Stepwise mutation of a nanobody against a DUF6894 domain-containing protein

A loop tyrosine lies near an acidic helix at the modelled binding site of the target, a DUF6894 domain-containing protein from Rhizobiaceae. All structures and binding outcomes here came from prediction, and none was checked by experiment.

Target sequence: MPHFYFNLVDHEGFSGGEEAYAFPDVATALVEAEIVLAEMALDGLPQGPLGRLEVEVLDEARVCVGKVSLELRRQIFP

Starting nanobody: QVQLVESGGGLVQAGGSLRLSCAASGRTFSDKMMGWFRQAPGKEREIVGAISGSTGGTYYADSVRGRVTISRDYAQNTVYLQMNSLKPEDTAVYYCAASEGSLLFFGTKPDGYDYWGQGTQVTVSS

Backbone model:
């Protein structure tokens, strides 16, 4: 079963990344990455011009094979 | 009441195999992260492996990688730990844990889990 790494990116920089996780394919690993994004957002929504959350999925050679991201946009109507 | 009950521990010779079971009751954990931890005397509780509630993805600690497999029986609300090629350093109390969340990434540390079993002793003789 192939292994993947997950790099978490927020307004403070990169984190995570040293643990390998087994998934049947990249698509399944990306589903897990989406769940990671949801949990990061519960801990703190992205804010301001630095405000986005991203999870990069890397293969065993540390090559990025996918990523998912989340941005918060707020609009006040008169 | 939520309960996690481990079974399958015991005494085994080095090179042998054991299969641990963790039966969950009181609620369904089929969509929740579950994990196995161990604690040797005088040491901190450490991750053995975890399984995602959403994807079935798995994580294994480097010290056991290639020798253990986590699997799940969704119908019986049970998680298993198959351990092969056991070594004396695998001697520990093994704990099953379950989370209210499904997120495998937080499953490598005890703080990611909300429920714990009482533990089952595994002793590997040389």
């Amino acid at each position: 079963m192939p292994h993947f790494y997950f790099n978490l990116v927020d307004h403070e920089g990169f984190s995570g990344g040293e643990e390998a996780y087994a998934f049947p394919d990249v698509a399944t690993a990306l589903v897990e990455a989406e769940i990671v994004l949801a949990e990061m957002a519960l801990d703190g929504l992205p804010q301001g011009p630095l405000g986005r959350l991203e999870v990069e999925v890397l293969d065993e050679a540390r090559v990025c094979v996918g990523k998912v991201s989340l941005e918060l946009r707020r609009q006040i109507f008169p | 009441q939520v309960q996690l009950v481990e079974s399958g521990g015991g005494l085994v010779q080095a090179g042998g195999s054991l299969r641990l079971s963790c039966a969950a009751s009181g609620r369904t954990f089929s969509d929740k992260m579950m994990g196995w931890f161990r604690q040797a005397p005088g040491k901190e509780r450490e991750i053995v492996g975890a399984i995602s509630g959403s994807t079935g993805g798995t994580y294994y600690a480097d010290s056991v990688r290639g020798r253990v497999t986590i699997s799940r029986d969704y119908a019986q609300n049970t998680v298993y730990l198959q351990m092969n090629s056991l070594k004396p350093e695998d001697t520990a109390v093994y704990y099953c844990a379950a989370s209210e969340g499904s997120l495998l990434f937080f499953g490598t540390k005890p703080d990611g889990y909300d429920y714990w079993g009482q533990g089952t002793q595994v002793t590997v003789s040389s």

Residues are numbered sequentially along each chain, not by an antibody scheme. Each step made one mutation in the binder's working design, the best so far, and only improvements were carried forward.

The first step was Phe106→Trp in CDR3. The starting design could not be placed reliably on the target, so the phenylalanine had no known partners. In silico, the mutation raised affinity greatly, and it was kept. The complex was now well defined, with the tryptophan hydrogen-bonded to target Glu39. Its indole NH, a donor that phenylalanine lacks, may have helped settle the loop.

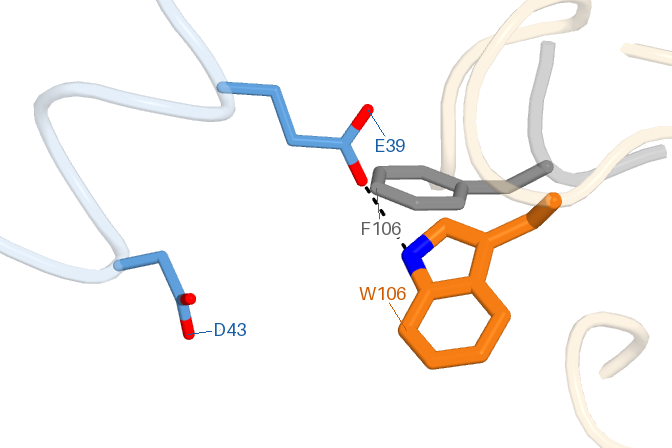
Phe106→Trp near target Glu39 and Asp43, with the old side chain gray, the new one orange and target residues blue. These views use one predicted model apiece and draw its polar contacts as dashes; a bond that most other predictions lack is treated as absent in the text.

Leu104→Asp replaced a CDR3 residue nestled among target Phe6, Tyr21, Glu32 and Val36. Predicted binding suffered severely. No dependable pose remained, probably because a carboxylate is costly to bury in a largely hydrophobic pocket bordered by glutamate.

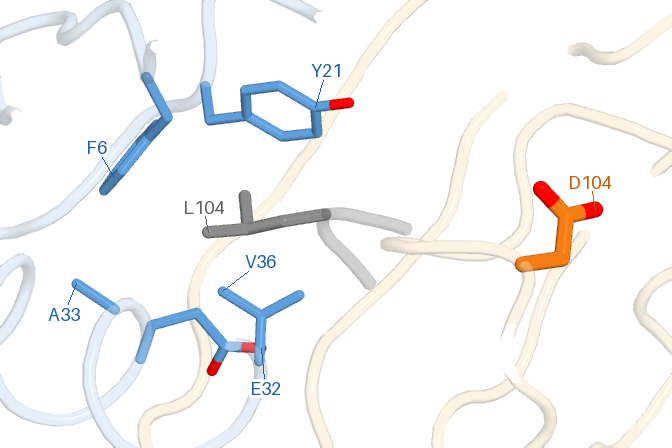
Leu104→Asp, overlaid on the earlier pose, with target Phe6, Tyr21, Glu32 and Val36.

Ser102→Met altered a CDR3 residue that touched target Val36 and hydrogen-bonded to Glu39 through both side chain and backbone. The variant was predicted to bind far less strongly than the working design. Methionine lay against target Ile35 without those bonds, and binder Leu104 lost target Phe6 and Glu32. The longer side chain seemed to displace the loop.

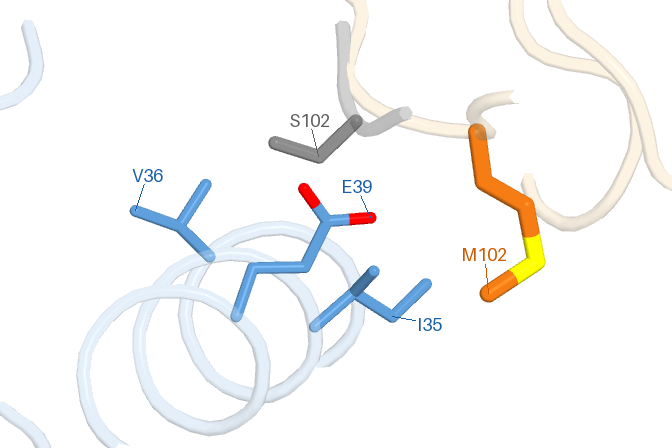
Ser102→Met with target Ile35, Val36 and Glu39.

Ser52→Tyr, in CDR2, exchanged a serine hydrogen-bonded to target Glu32. On this prediction, binding would be much weaker. The binder no longer docked convincingly. Tyrosine retains a hydroxyl, but its ring presumably carried that group too far and crowded the interface.

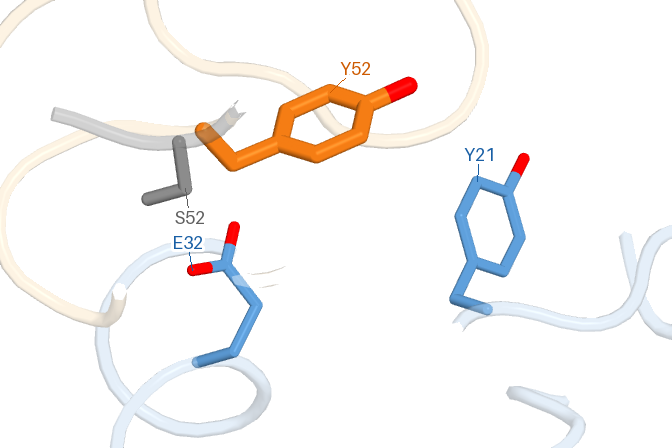
Ser52→Tyr with target Tyr21 and Glu32.

Trp106→Pro took out the tryptophan bonded to target Glu39. In silico, affinity fell. Proline made no lasting contact, and binder Leu104 and Phe105 lost target Glu32 and Leu8, respectively. A short residue that donates no hydrogen bond and constrains the backbone may have supported the loop less well.

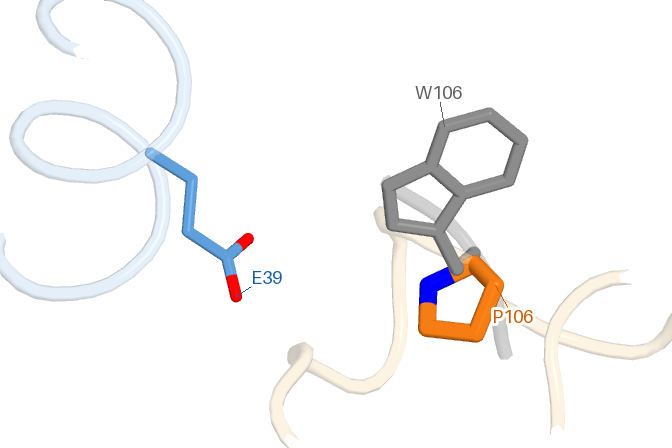
Trp106→Pro with target Glu39.

Tyr59→Lys changed a CDR2 residue that rested on target Glu19 and Tyr21 and hydrogen-bonded to the former. The change hurt predicted binding. Lysine kept both neighbours, formed a salt bridge with Glu19 and bonded to the target's Ala20 backbone. These contacts did not explain the decline, although an aromatic ring may fit that surface better.

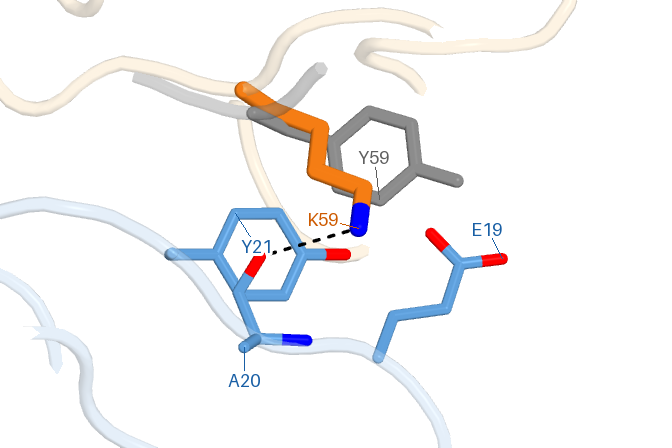
Tyr59→Lys with target Glu19, Ala20 and Tyr21.

Leu104→Arg returned to the leucine among target Phe6, Tyr21, Glu32 and Val36. This variant was expected to bind less strongly than the working design. Arginine reached instead to target Leu8 and Met40 and paired with Asp43. The salt bridge apparently did not compensate for leaving the pocket.

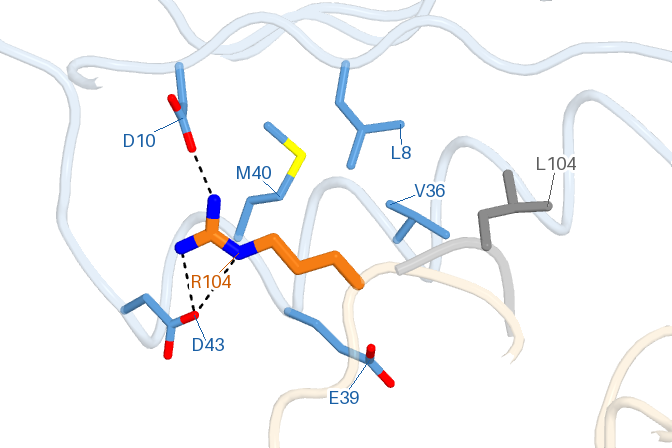
Leu104→Arg, with the old binder overlaid on the new pose, near target Leu8, Met40 and Asp43.

Gly57→Ser added a side chain where CDR2 just brushed target Ala22 and Phe23. The prediction was for much weaker binding. No trustworthy pose emerged. There may have been no room for a side chain, or the loop may have needed a backbone conformation that favors glycine.

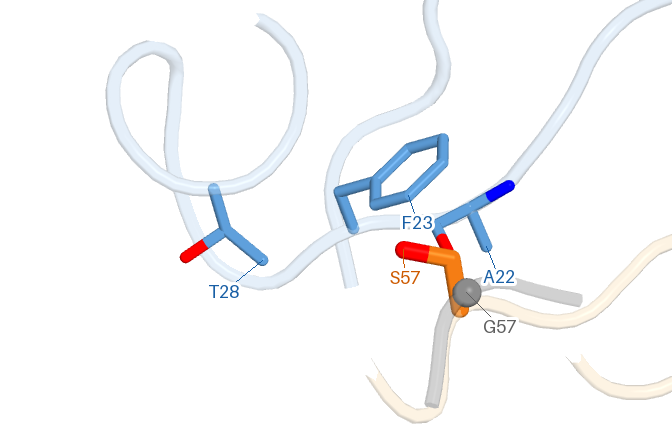
Gly57→Ser, overlaid on the earlier pose, with target Ala22, Phe23 and Thr28.

Leu103→Tyr replaced a CDR3 leucine lying against target Tyr21. In silico, affinity dropped sharply. The new ring contacted target Glu39 instead, while binder Leu104 lost target Phe6 and Val36. The aromatic side chain probably fitted poorly and pulled its neighbour out of place.

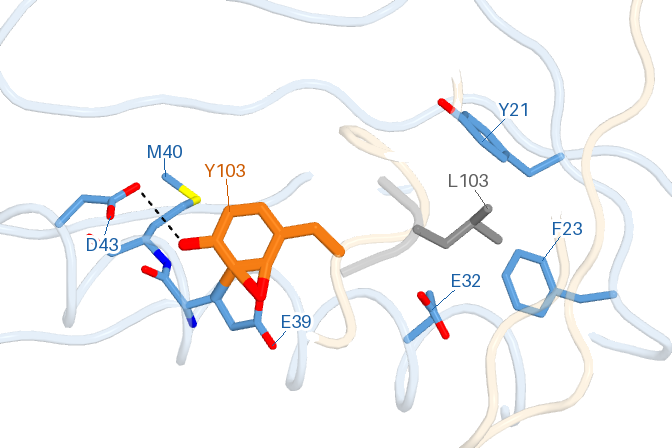
Leu103→Tyr with target Tyr21, Phe23, Glu32 and Glu39.

Thr55→Lys altered a CDR2 residue that met target Phe23, Thr28, Val31 and Glu32 and hydrogen-bonded to that glutamate. It did great harm to predicted binding. The complex became uncertain. Despite its complementary charge, lysine was probably too long for a spot where threonine supplied both compact packing and a hydroxyl.

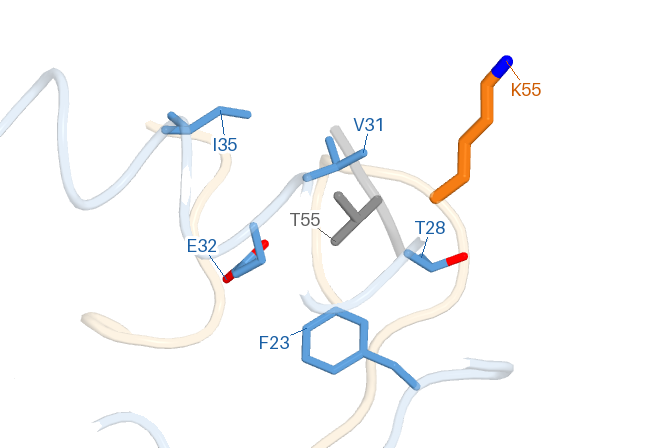
Thr55→Lys with target Phe23, Thr28, Val31 and Glu32.

Thr108→Val changed a CDR3 residue that only grazed target Tyr21. The variant was predicted to bind more strongly, and it became the working design. Valine, similar in shape but nonpolar, settled against target Glu19. Binder Ser102 and the Leu103 backbone gained hydrogen bonds to target Glu32, and binder Phe105 reached target Phe6, while the side chains of binder Ser102 and Trp106 lost their bonds to target Glu39. The benefit may have come from this reseating of the loop as well as from valine itself.

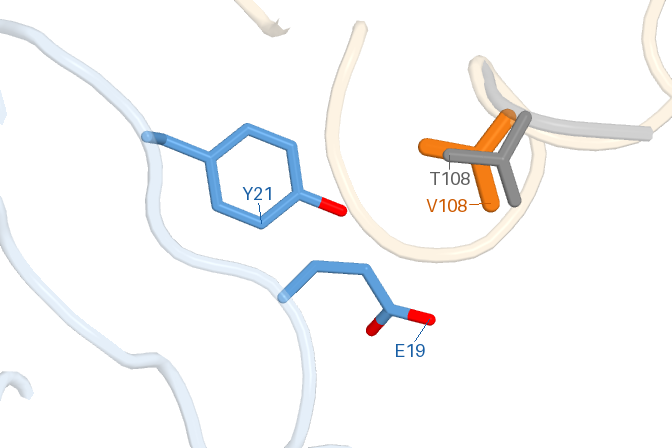
Thr108→Val with target Glu19 and Tyr21.

Leu103→Phe revisited the leucine beside target Tyr21, whose backbone now bonded to Glu32. By this prediction, binding would be far weaker. Phenylalanine touched both residues but lost the backbone bond, and binder Phe105 lost target Phe6 and its bond to Tyr21. As with tyrosine, a ring here seemed to disturb the adjoining loop.

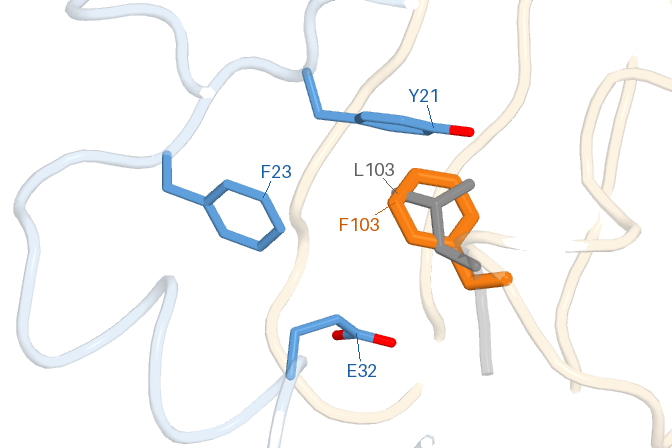
Leu103→Phe with target Tyr21, Phe23 and Glu32.

Phe105→Ser removed a CDR3 ring that contacted target Phe6, Leu8, Gly16 and Val36, at a position whose backbone bonded to Tyr21. In silico, affinity was essentially unaltered, and phenylalanine stayed. The new serine and binder Ser102 both formed hydrogen bonds to target Glu39, while binder Ser102 and Leu103 lost theirs to Glu32. Polar gains may have offset the lost packing.

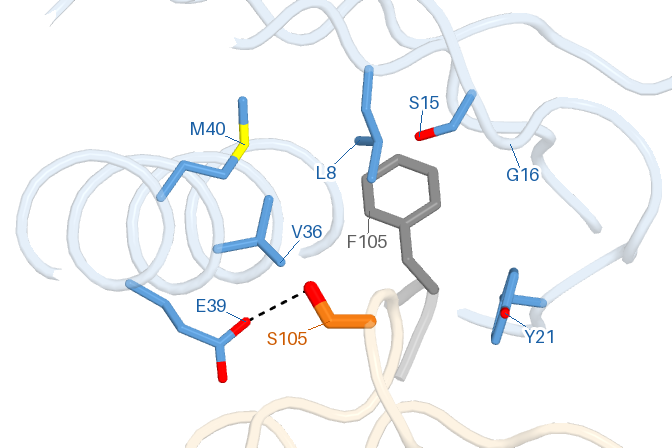
Phe105→Ser with target Leu8, Gly16, Tyr21, Val36 and Glu39.

Phe105→Arg replaced the same ring beside target Phe6, Leu8, Gly16 and Val36. It helped predicted binding and was carried forward. Arginine lay along target Val36, Glu39 and Met40 and formed salt bridges with Glu39 and Asp43, while binder Ser102 switched its side-chain bond from Glu32 back to Glu39. Arginine probably suited this helix by combining an aliphatic stem for packing with a positive tip for the acids.

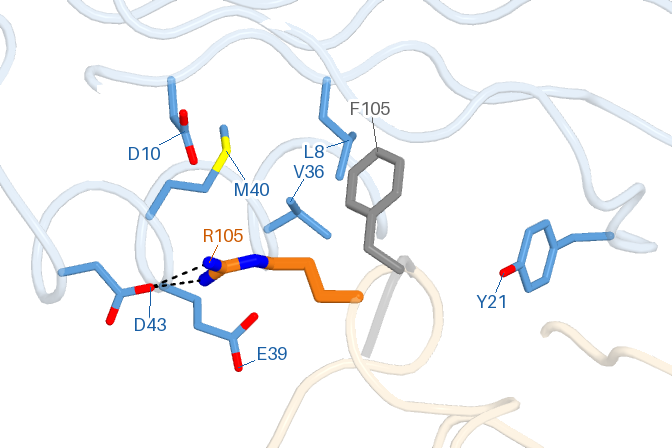
Phe105→Arg with target Val36, Glu39, Met40 and Asp43.

Trp106→Val shortened a residue that by then made only glancing contact with target Glu39. The variant was computed to bind far less strongly. Valine had no persistent partner, and binder Arg105 lost its salt bridge to Glu39. Position 106 may therefore have acted partly by supporting its neighbour.

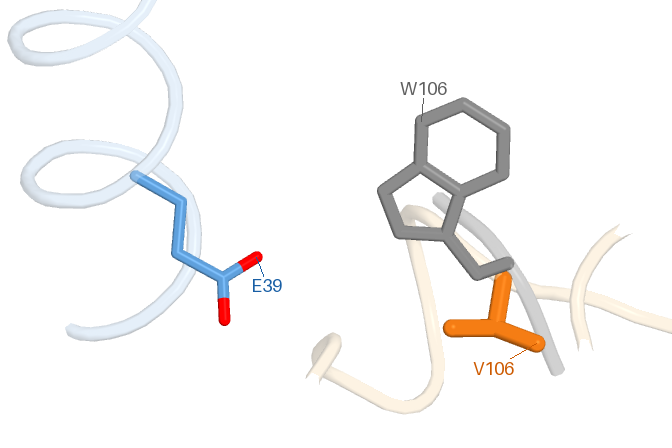
Trp106→Val with target Glu39.

Leu103→Ile swapped the leucine against target Tyr21 for its isomer. Predicted binding was about the same, so leucine stayed. Isoleucine kept Tyr21 and also touched target Glu32, with no contacts changed elsewhere. An aliphatic residue of this size apparently fitted where aromatic rings had not.

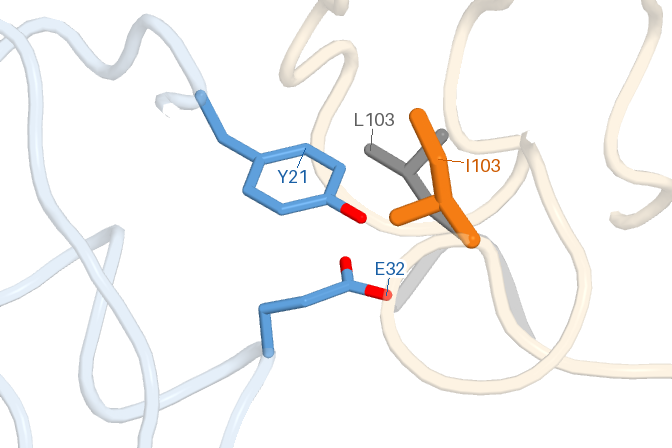
Leu103→Ile with target Tyr21 and Glu32.

Leu104→Lys again changed the leucine held by target Phe6, Tyr21, Glu32 and Val36. In silico, affinity fell steeply. Lysine retained most of these neighbours, added target Leu8 and formed a salt bridge with Glu19, so contacts alone did not account for the loss. Together with aspartate and arginine, it suggested that this pocket disfavored charge of either sign.

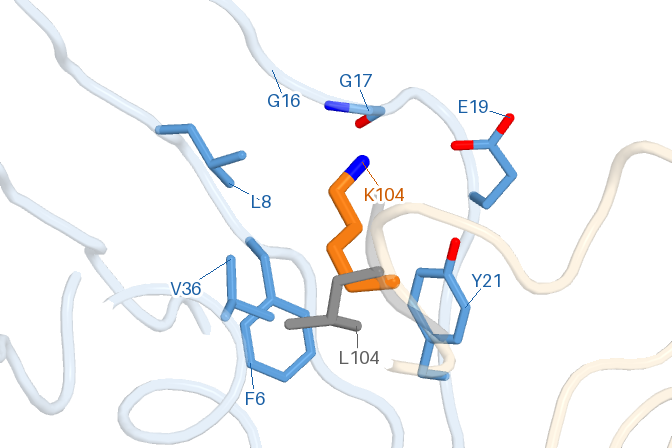
Leu104→Lys with target Phe6, Leu8, Glu19, Tyr21 and Val36.

Trp106→Arg replaced the tryptophan at the edge of target Glu39. It neither helped nor hurt predicted binding appreciably, and tryptophan stayed. Arginine likewise only skimmed Glu39, and binder Tyr59 regained a hydrogen bond to target Glu19. Across the variants, position 106 seemed to prefer a large side chain able to donate hydrogen bonds, even without a lasting bond of its own.

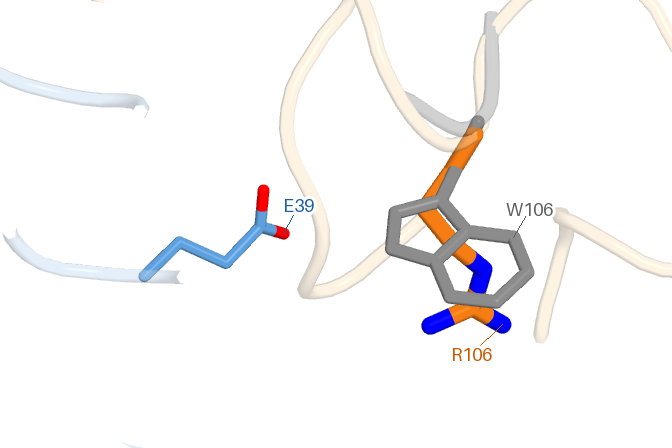
Trp106→Arg with target Glu39.

The best design overall carried Phe106→Trp, Thr108→Val and Phe105→Arg. It had a confidently modelled interface and was predicted to bind far better than the starting nanobody.

Final nanobody: QVQLVESGGGLVQAGGSLRLSCAASGRTFSDKMMGWFRQAPGKEREIVGAISGSTGGTYYADSVRGRVTISRDYAQNTVYLQMNSLKPEDTAVYYCAASEGSLLRWGVKPDGYDYWGQGTQVTVSS

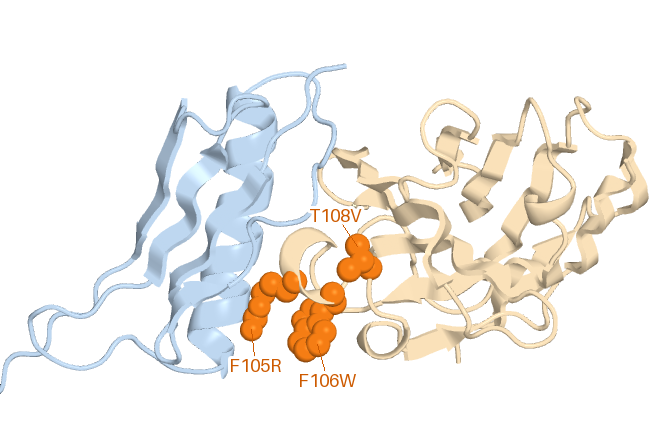
The final complex, with the target pale blue, the binder pale orange and side chains that differ from the start as orange spheres.

For this target, the predictions favored a CDR3 with leucine at 104 in the pocket formed by target Phe6, Tyr21, Glu32 and Val36, and leucine or isoleucine at 103 against Tyr21. Along the acidic helix, they favored serine at binder position 102 for target Glu39, arginine at 105 for Glu39 and Asp43, and tryptophan or arginine at 106. Valine was preferred to threonine at 108, beside target Glu19.

In CDR2, the models favored the small hydroxyl residues Ser52 and Thr55 for target Glu32, glycine at 57, and tyrosine at 59 over target Glu19 and Tyr21. The binder's Thr58 also bonded backbone to backbone with target Ala22, and its framework Arg65 bonded to target His3, although neither was varied.

The predictions argued against charge at binder position 104, aromatic rings at 103, proline or valine at 106, and larger residues at 52, 55, 57 and 102. Although the site was acidic, added positive charge improved modelled binding only at 105, and new salt bridges from 59 or 104 did not make up for the residues they replaced.